A binder at this site faces a mixed chemical problem: the target surface sets aromatic and aliphatic side chains among acidic ones. Burying the first kind can pay, while burying a charge without a partner usually costs. The target is a DUF2170 family protein from Pseudomonadota, possibly a single domain of it, and the binder is a helical miniprotein of 81 residues. All structures and changes in binding here are computed predictions, not observations.

Target sequence: MADYYSQCVVSPMLPLGDLTAAERLILCNVFESETENDELYLFAEIGRNSMIDLELPDIVAALPTSTERSVAADLLLGAIARLPDDQTVAGIDLDDRWIDILQEIVRRSPTLTFIAIETGFNCSKMRPDGFGGSALVITADSIDAMSTSQFIDEALALRLGTATKLSSKAGGTDA

Starting binder: DDDDDDKKDYAEYFFFKDDQLLFEILFRPLSPEAKEMFAKARKQFRELKRMYRNLNGDEFDELLAKIEKFKEKFKDLEDLI

Folding the sequences together gives this model.
């Protein structure tokens, strides 16, 4: 009945030359994507996919021919190693490893100094705990985030001097 | 009556709400022990979500029972934040 969304946008668009084939394969299965003018726009209308399924030929085509190390390449190699001989679809549980992939892209890019991800959480009905947002900023040496729930919790703690949590409880709770 | 629709709405709410919280926890300054405990909870949560996507008829009541058990354990973990 109610629909829930974790919509997000990745900024800026990523120069295609800054991604390896393995990184592009994984990120375009975690996110929706559009390519324009040699740049990759990553986004999600419903939510990111942290558990992805990849076809073996696509994995093989995306692996480097050299011994290049990266989070993306290691994930693809692990997926092949776990794949039974009689199957052609490999599952990968990325958890939050797509963040590490984006950070490696920032570290290698001659032009990107950061990648930012803004996420909106919403519900098709006006439910009191069905809305929120977050921002994630990835630099070469840092990963920083803040959510609307975290911001509210911290502001309440600062101003009231007690731990009052908004994220799962609307009223005051035990300290 | 419409028990099945109510159960589906509850499951969708559960997966949406707790997924948001579990994602937020990734970025909080937690001890390594607390991070490990929440990582285990996230793994269990993803297994429940996979079960929901692959439901066959009679399995739905079993899933709801597992969700309630996870919520009890997760409440104890929330107190660690």
């Amino acid at each position: 009945m109610a629909d829930y969304y974790s919509q997000c946008v990745v900024s800026p668009m990523l120069p295609l030359g800054d991604l390896t084939a393995a990184e592009r394969l994984i990120l375009c299965n975690v996110f929706e994507s559009e390519t324009e003018n040699d740049e990759l726009y990553l986004f999600a209308e419903i939510g990111r996919n942290s558990m992805i399924d990849l076809e073996l030929p696509d994995i093989v085509a995306a692996l480097p021919t050299s011994t290049e190390r990266s989070v993306a390449a290691d994930l693809l190699l692990g997926a092949i190693a776990r794949l039974p001989d009689d199957q052609t679809v490999a599952g990968i549980d990325l958890d939050d490893r797509w963040i590490d992939i984006l950070q490696e892209i920032v570290r290698r890019s001659p032009t990107l100094t950061f990648i930012a991800i803004e996420t909106g959480f919403n519900c098709s009905k006006m439910r009191p705990d069905g809305f929120g947002g977050s921002a994630l900023v990835i630099t070469a040496d840092s990963i920083d985030a803040m959510s609307t729930s975290q911001f509210i919790d911290e502001a309440l703690a600062l101003r009231l001097g007690t731990a009052t949590k908004l994220s799962s409880k609307a009223g005051g709770t035990d300290a | 009556d419409d028990d099945d629709d109510d159960k589906k709405d509850y499951a969708e709410y559960f997966f949406f709400k707790d997924d948001q919280l579990l994602f937020e926890i990734l970025f909080r300054p937690l001890s390594p022990e607390a991070k490990e405990m929440f990582a285990k909870a996230r793994k269990q949560f993803r297994e429940l979500k996979r079960m929901y996507r692959n439901l066959n008829g009679d399995e739905f009541d079993e899933l709801l029972a597992k969700i309630e058990k996870f919520k009890e354990k997760f409440k104890d973990l929330e107190d660690l934040i």

Each round makes two substitutions in the parent sequence, meaning the best binder so far, and is judged against it.

## Round 1: Positions 16 and 42

Problem: What follows from F16→A in the binder's first helix and R42→Y in its second?

Solution: The pair is predicted to be harmful. F16 rests against target Y4, F121 and G130, and R42 forms a salt bridge with target D95. The variant cannot be placed reliably; losing either the ring or the charge could be responsible.

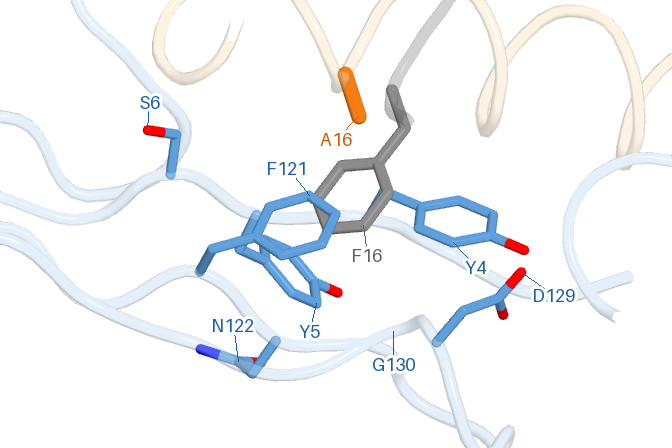
F16→A near target Y4, F121 and G130, with the old side chain gray, the new one orange and target residues blue. In every panel, a dashed line is a polar contact in that particular model; the description keeps to bonds found in a majority of the models.

## Round 2: Positions 46 and 81

Problem: How does the binder fare with R46→S in helix 2 and I81→D at its tail?

Solution: It comes out far behind in the prediction, with no dependable pose. R46 lies against target M51 and pairs with target D93 and D95, whereas I81 only grazes target K165. Short, neutral serine is the likelier culprit.

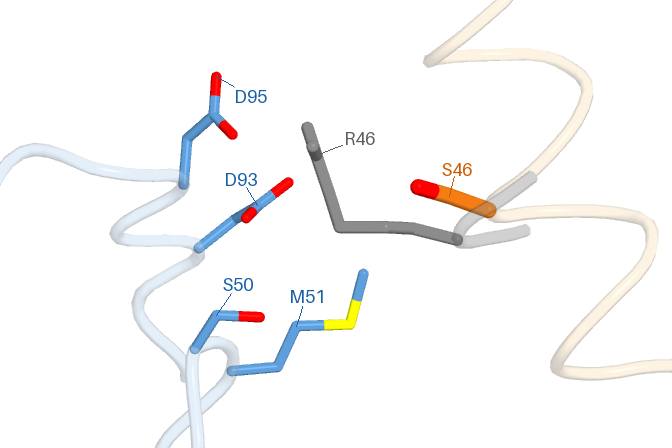
R46→S, overlaid on the parent's pose, with target M51, D93 and D95.

## Round 3: Positions 12 and 27

Problem: What do E12→I and F27→N, both in helix 1, do to the complex?

Solution: They are predicted to destabilize it severely, leaving the pose uncertain. E12 touches target Y4, and F27 covers target L136, I143 and A145. Polar asparagine probably suits that greasy patch poorly, though isoleucine may share the blame.

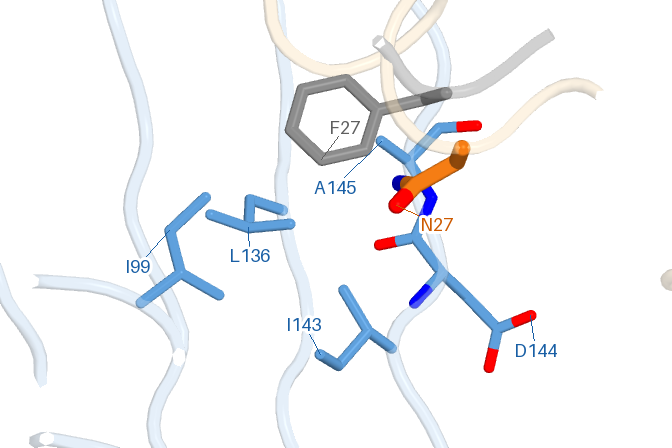
F27→N, overlaid on the parent's pose, with target L136, I143 and A145.

## Round 4: Positions 21 and 42

Problem: What happens with L21→K in helix 1 and R42→K in helix 2?

Solution: These are expected to reduce affinity sharply, and no clear pose emerges. L21 has no lasting target contact. Lysine at 42 keeps the charge but may not reproduce arginine's forked hydrogen bonding to target D95; alternatively, the new charge at 21 may be unwelcome.

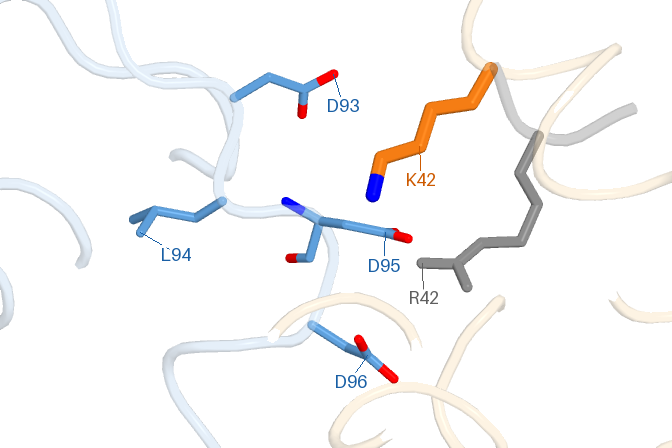
R42→K, overlaid on the parent's pose, with target D93, D95 and D96.

## Round 5: Positions 23 and 27

Problem: What is the effect of F23→A and F27→L in helix 1?

Solution: The pair is predicted to be tolerated, without gain, so the parent sequence stays. Position 23 gives up packing on target W98, and L27 meets target D144 and A145 instead of the whole hydrophobic patch. The binder shifts: its D19 hydrogen-bonds to target S6 and its L26 reaches target I99, perhaps compensating.

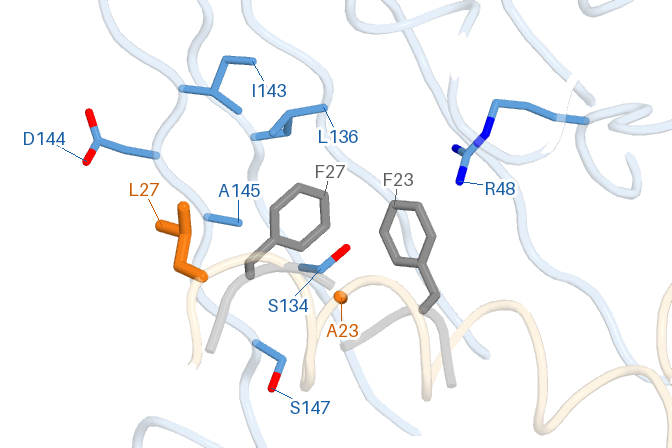
F23→A and F27→L with target L136, I143, D144 and A145.

## Round 6: Positions 17 and 81

Problem: Where do K17→Y in helix 1 and I81→D at the tail leave the design?

Solution: They are predicted to be very damaging, and the binder's placement becomes unreliable. Tyrosine cannot replace the salt bridge between K17 and target D129. However, I81→D also appears in round 2, so it could contribute to both losses.

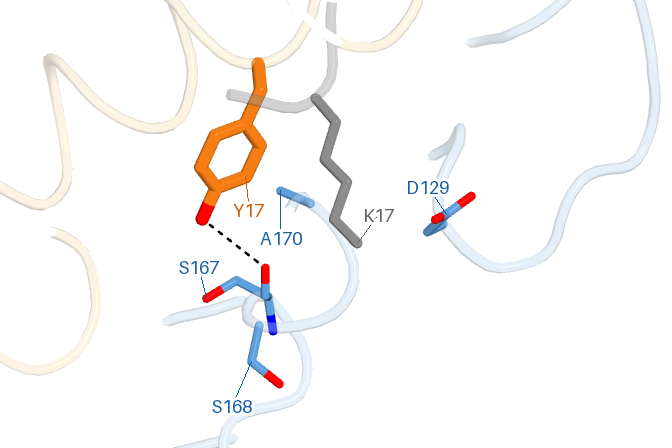
K17→Y near target D129.

## Round 7: Positions 21 and 39

Problem: What comes of L21→M in helix 1 and A39→E in helix 2?

Solution: Together they are predicted to be helpful, and both enter the parent sequence. Neither position holds a target contact before or after, so any effect is presumably indirect. In the shifted pose, binder D19 pairs with target R48 and touches target F121, binder L22 meets target D96, and binder E24 leaves target S147.

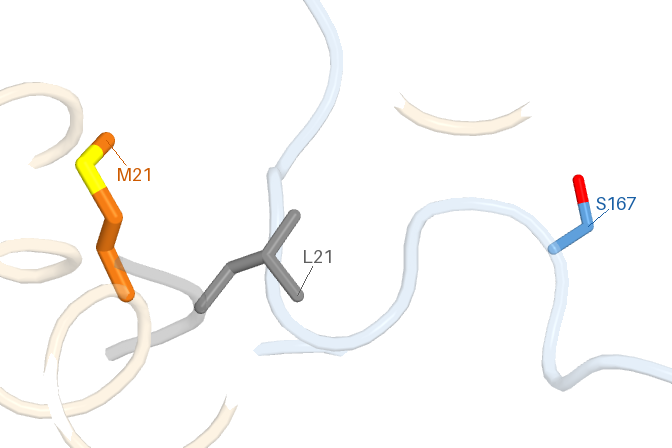
L21→M near target S167.

## Round 8: Positions 17 and 22

Problem: How do K17→Q and L22→H in helix 1 affect binding?

Solution: A large drop in affinity is expected, with no trustworthy pose. In this parent, K17 hydrogen-bonds to the backbone of target D129, and L22 leans on target D96. Glutamine can donate hydrogen bonds but is shorter and uncharged, while histidine changes the shape and polarity at 22. Either could matter.

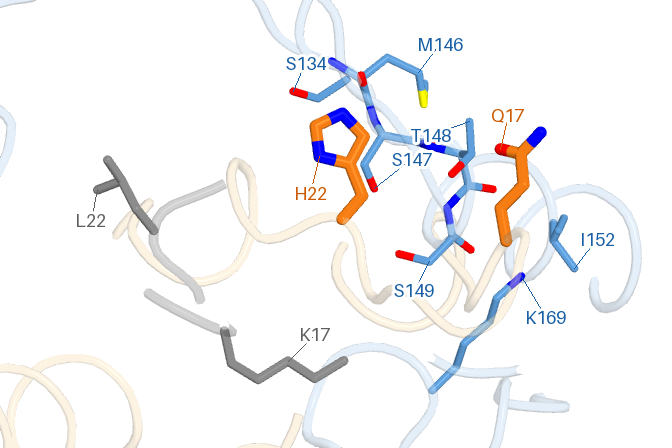
K17→Q and L22→H, overlaid on the parent's pose, with target S134, S147 and S149.

## Round 9: Positions 16 and 49

Problem: What results from F16→M in helix 1 and K49→R in helix 2?

Solution: The variant comes out behind in the prediction. M16 still touches target Y4 and F121 but loses G130, and R49 drops the contact lysine makes with target M51. The pose moves, bringing binder E12 near the like-charged target D3. A flexible chain may fill the space at 16 less well than a flat ring.

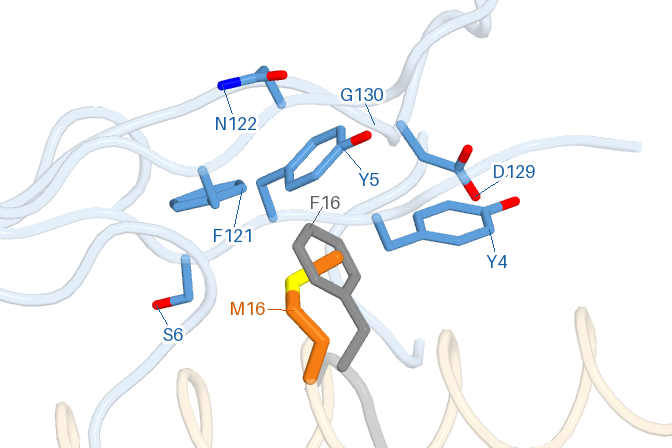
F16→M with target Y4, F121 and G130.

## Round 10: Positions 17 and 71

Problem: How does the complex respond to K17→L in helix 1 and K71→F in helix 3?

Solution: The substitutions are predicted to destabilize it greatly. Leucine has no side-chain donor, and the hydrogen bond to the backbone of target D129 disappears. Position 71 loses only a glancing contact with target D174, which points toward 17 without isolating it.

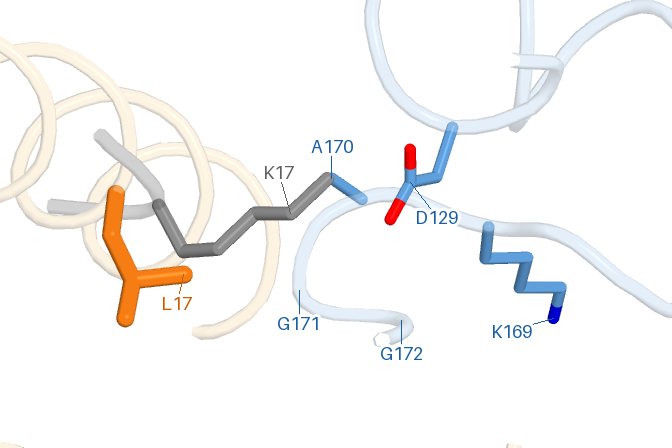
K17→L near target D129.

## Round 11: Positions 17 and 53

Problem: What do K17→E in helix 1 and R53→M in helix 2 bring?

Solution: They are predicted to be highly harmful, and the pose is unresolved. Glutamate would put a negative charge near target D129. R53 lies on target M51, hydrogen-bonds to its backbone and forms a salt bridge with target D53; methionine could preserve only the packing.

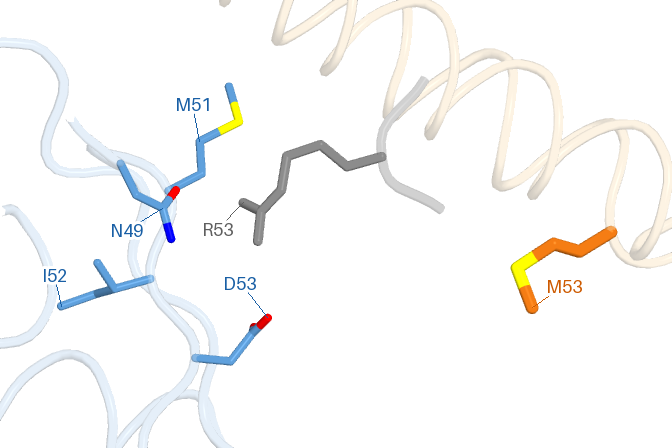
R53→M, overlaid on the parent's pose, with target M51 and D53.

## Round 12: Positions 27 and 71

Problem: How does a binder with F27→H in helix 1 and K71→Y in helix 3 compare?

Solution: It falls far behind in the prediction. Here F27 rests on target A145 and its backbone hydrogen-bonds to target Q150; H27 touches target I143 instead. Y71 holds no contact, and the shifted binder loses the contacts gained in round 7. Histidine may be too polar for this patch.

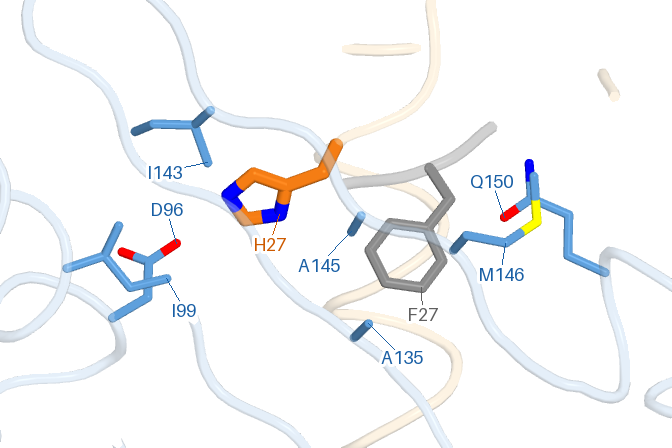
F27→H with target I143, A145 and Q150.

## Round 13: Positions 20 and 71

Problem: What is the outcome of Q20→N in helix 1 and K71→I in helix 3?

Solution: The pair is expected to reduce affinity steeply, with no reliable placement. Q20 lies against target F121, and asparagine, one carbon shorter, may fall short. Yet every variant replacing K71 fares badly, so that lysine may matter more than its faint contact suggests.

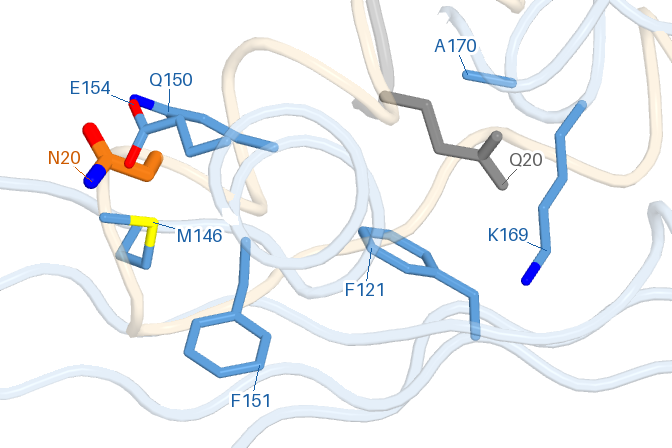
Q20→N, overlaid on the parent's pose, near target F121.

## Round 14: Positions 26 and 27

Problem: What follows from the neighbouring helix 1 substitutions L26→Q and F27→M?

Solution: They are predicted to be severely damaging, and the model settles on no pose. L26 brushes target I99, and F27 sits on target A145. Since leucine at 27 is tolerated in round 5, losing the ring seems an incomplete explanation; methionine's flexibility or glutamine's polarity may contribute.

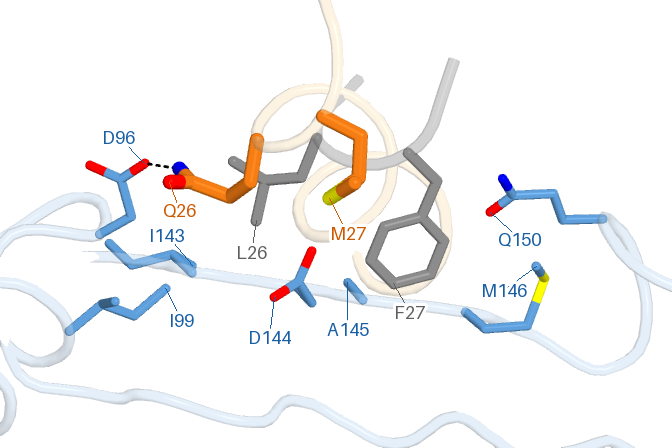
L26→Q and F27→M with target I99, I143 and A145.

## Round 15: Positions 16 and 20

Problem: What happens with F16→W and Q20→H, one turn apart in helix 1?

Solution: The pair is predicted to be advantageous, and both join the parent sequence. W16 keeps target Y4, F121 and G130, adds N122, and hydrogen-bonds to target S6 and the backbone of Y5. H20, like glutamine, rests on target F121, and the pose shifts so that binder D9 hydrogen-bonds to target Y4. Tryptophan's broader ring and NH donor offer a plausible explanation, though histidine may contribute.

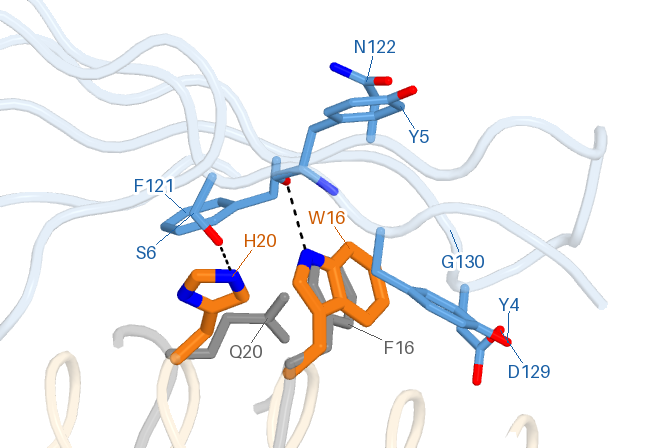
F16→W and Q20→H with target Y4, Y5, S6, F121, N122 and G130.

## Round 16: Positions 5 and 25

Problem: What do D5→E and I25→L in helix 1 do to binding?

Solution: They are expected to enhance affinity, and both are carried forward. Position 5 skims target M1 before and after, and position 25 holds no contact, so contacts do not explain the gain. Glutamate and leucine generally favor helices more than aspartate and isoleucine, which might steady this one.

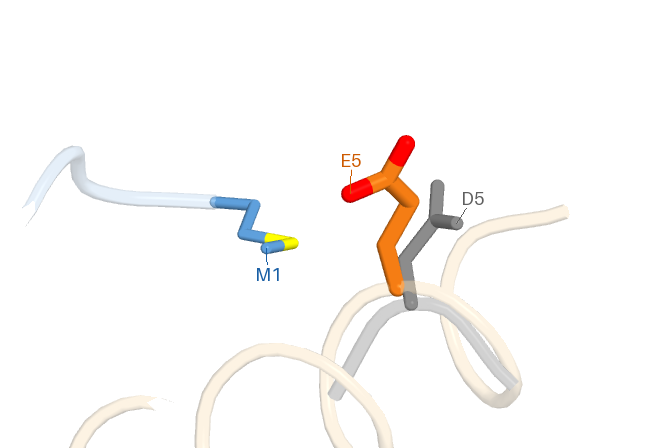
D5→E near target M1.

## Round 17: Positions 1 and 8

Problem: How does the design fare with D1→S at the binder's tip and K8→I in helix 1?

Solution: The pair is predicted to be harmless but brings no gain, and neither is kept. Position 1 stays free of the target, while isoleucine touches target M1 as lysine does, suggesting that either carbon chain serves.

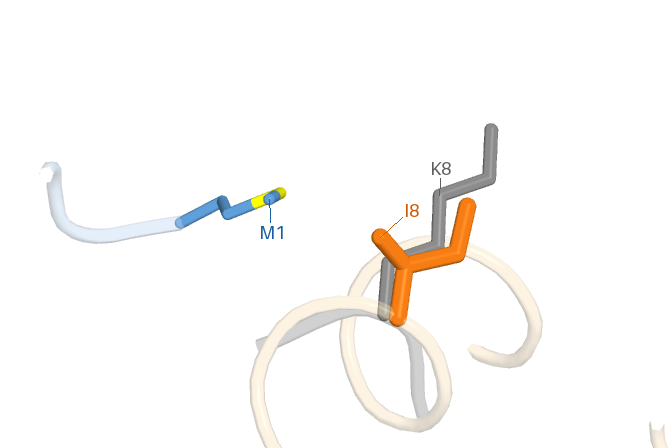
K8→I near target M1.

## Round 18: Positions 38 and 57

Problem: What comes of F38→Y in helix 2 and G57→E in the following loop?

Solution: The variant comes out level in the prediction, and the parent sequence stands. Neither position engages the target in either form. Added contacts from binder F27 to target I99 and from binder I81 to target K165 bring no evident benefit.

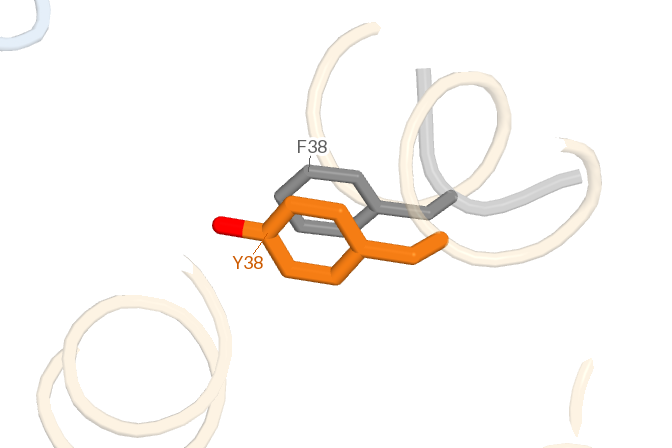
F38→Y, with no target residue close enough to be drawn.

## What the predictions favor

The best design is that of round 16, carrying D5→E, F16→W, Q20→H, L21→M, I25→L and A39→E. It comes out far ahead of the start in the prediction, with a confidently modelled interface.

Final binder: DDDDEDKKDYAEYFFWKDDHMLFELLFRPLSPEAKEMFEKARKQFRELKRMYRNLNGDEFDELLAKIEKFKEKFKDLEDLI

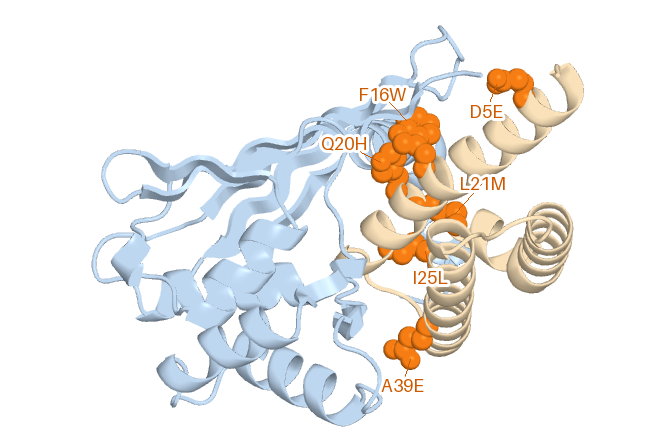
The final complex, with the target pale blue, the binder pale orange and side chains that differ from the start as orange spheres.

Because substitutions come in pairs, each preference is an inference. Along binder helix 1, the predictions favor a large aromatic at 16, ideally tryptophan, against target Y4, F121 and G130, with histidine at 20 also reaching F121. They favor lysine at 17 beside target D129, and phenylalanine, or possibly leucine, at 27 over target L136, I143 and A145. Binder F23 covers target W98 and I99 but appears more negotiable.

Along binder helix 2, they favor arginines: R42 for target D95, R46 and R50 for target D93, and R53 for target D53, with the latter three and binder K49 packing on target M51.

The changes to avoid, as modelled, are shrinking position 16 or 20, making 27 polar, and replacing K17 or the arginines tested. Removing K71 or placing aspartate at 81 also warrants caution, although both lie at the margin of the interface.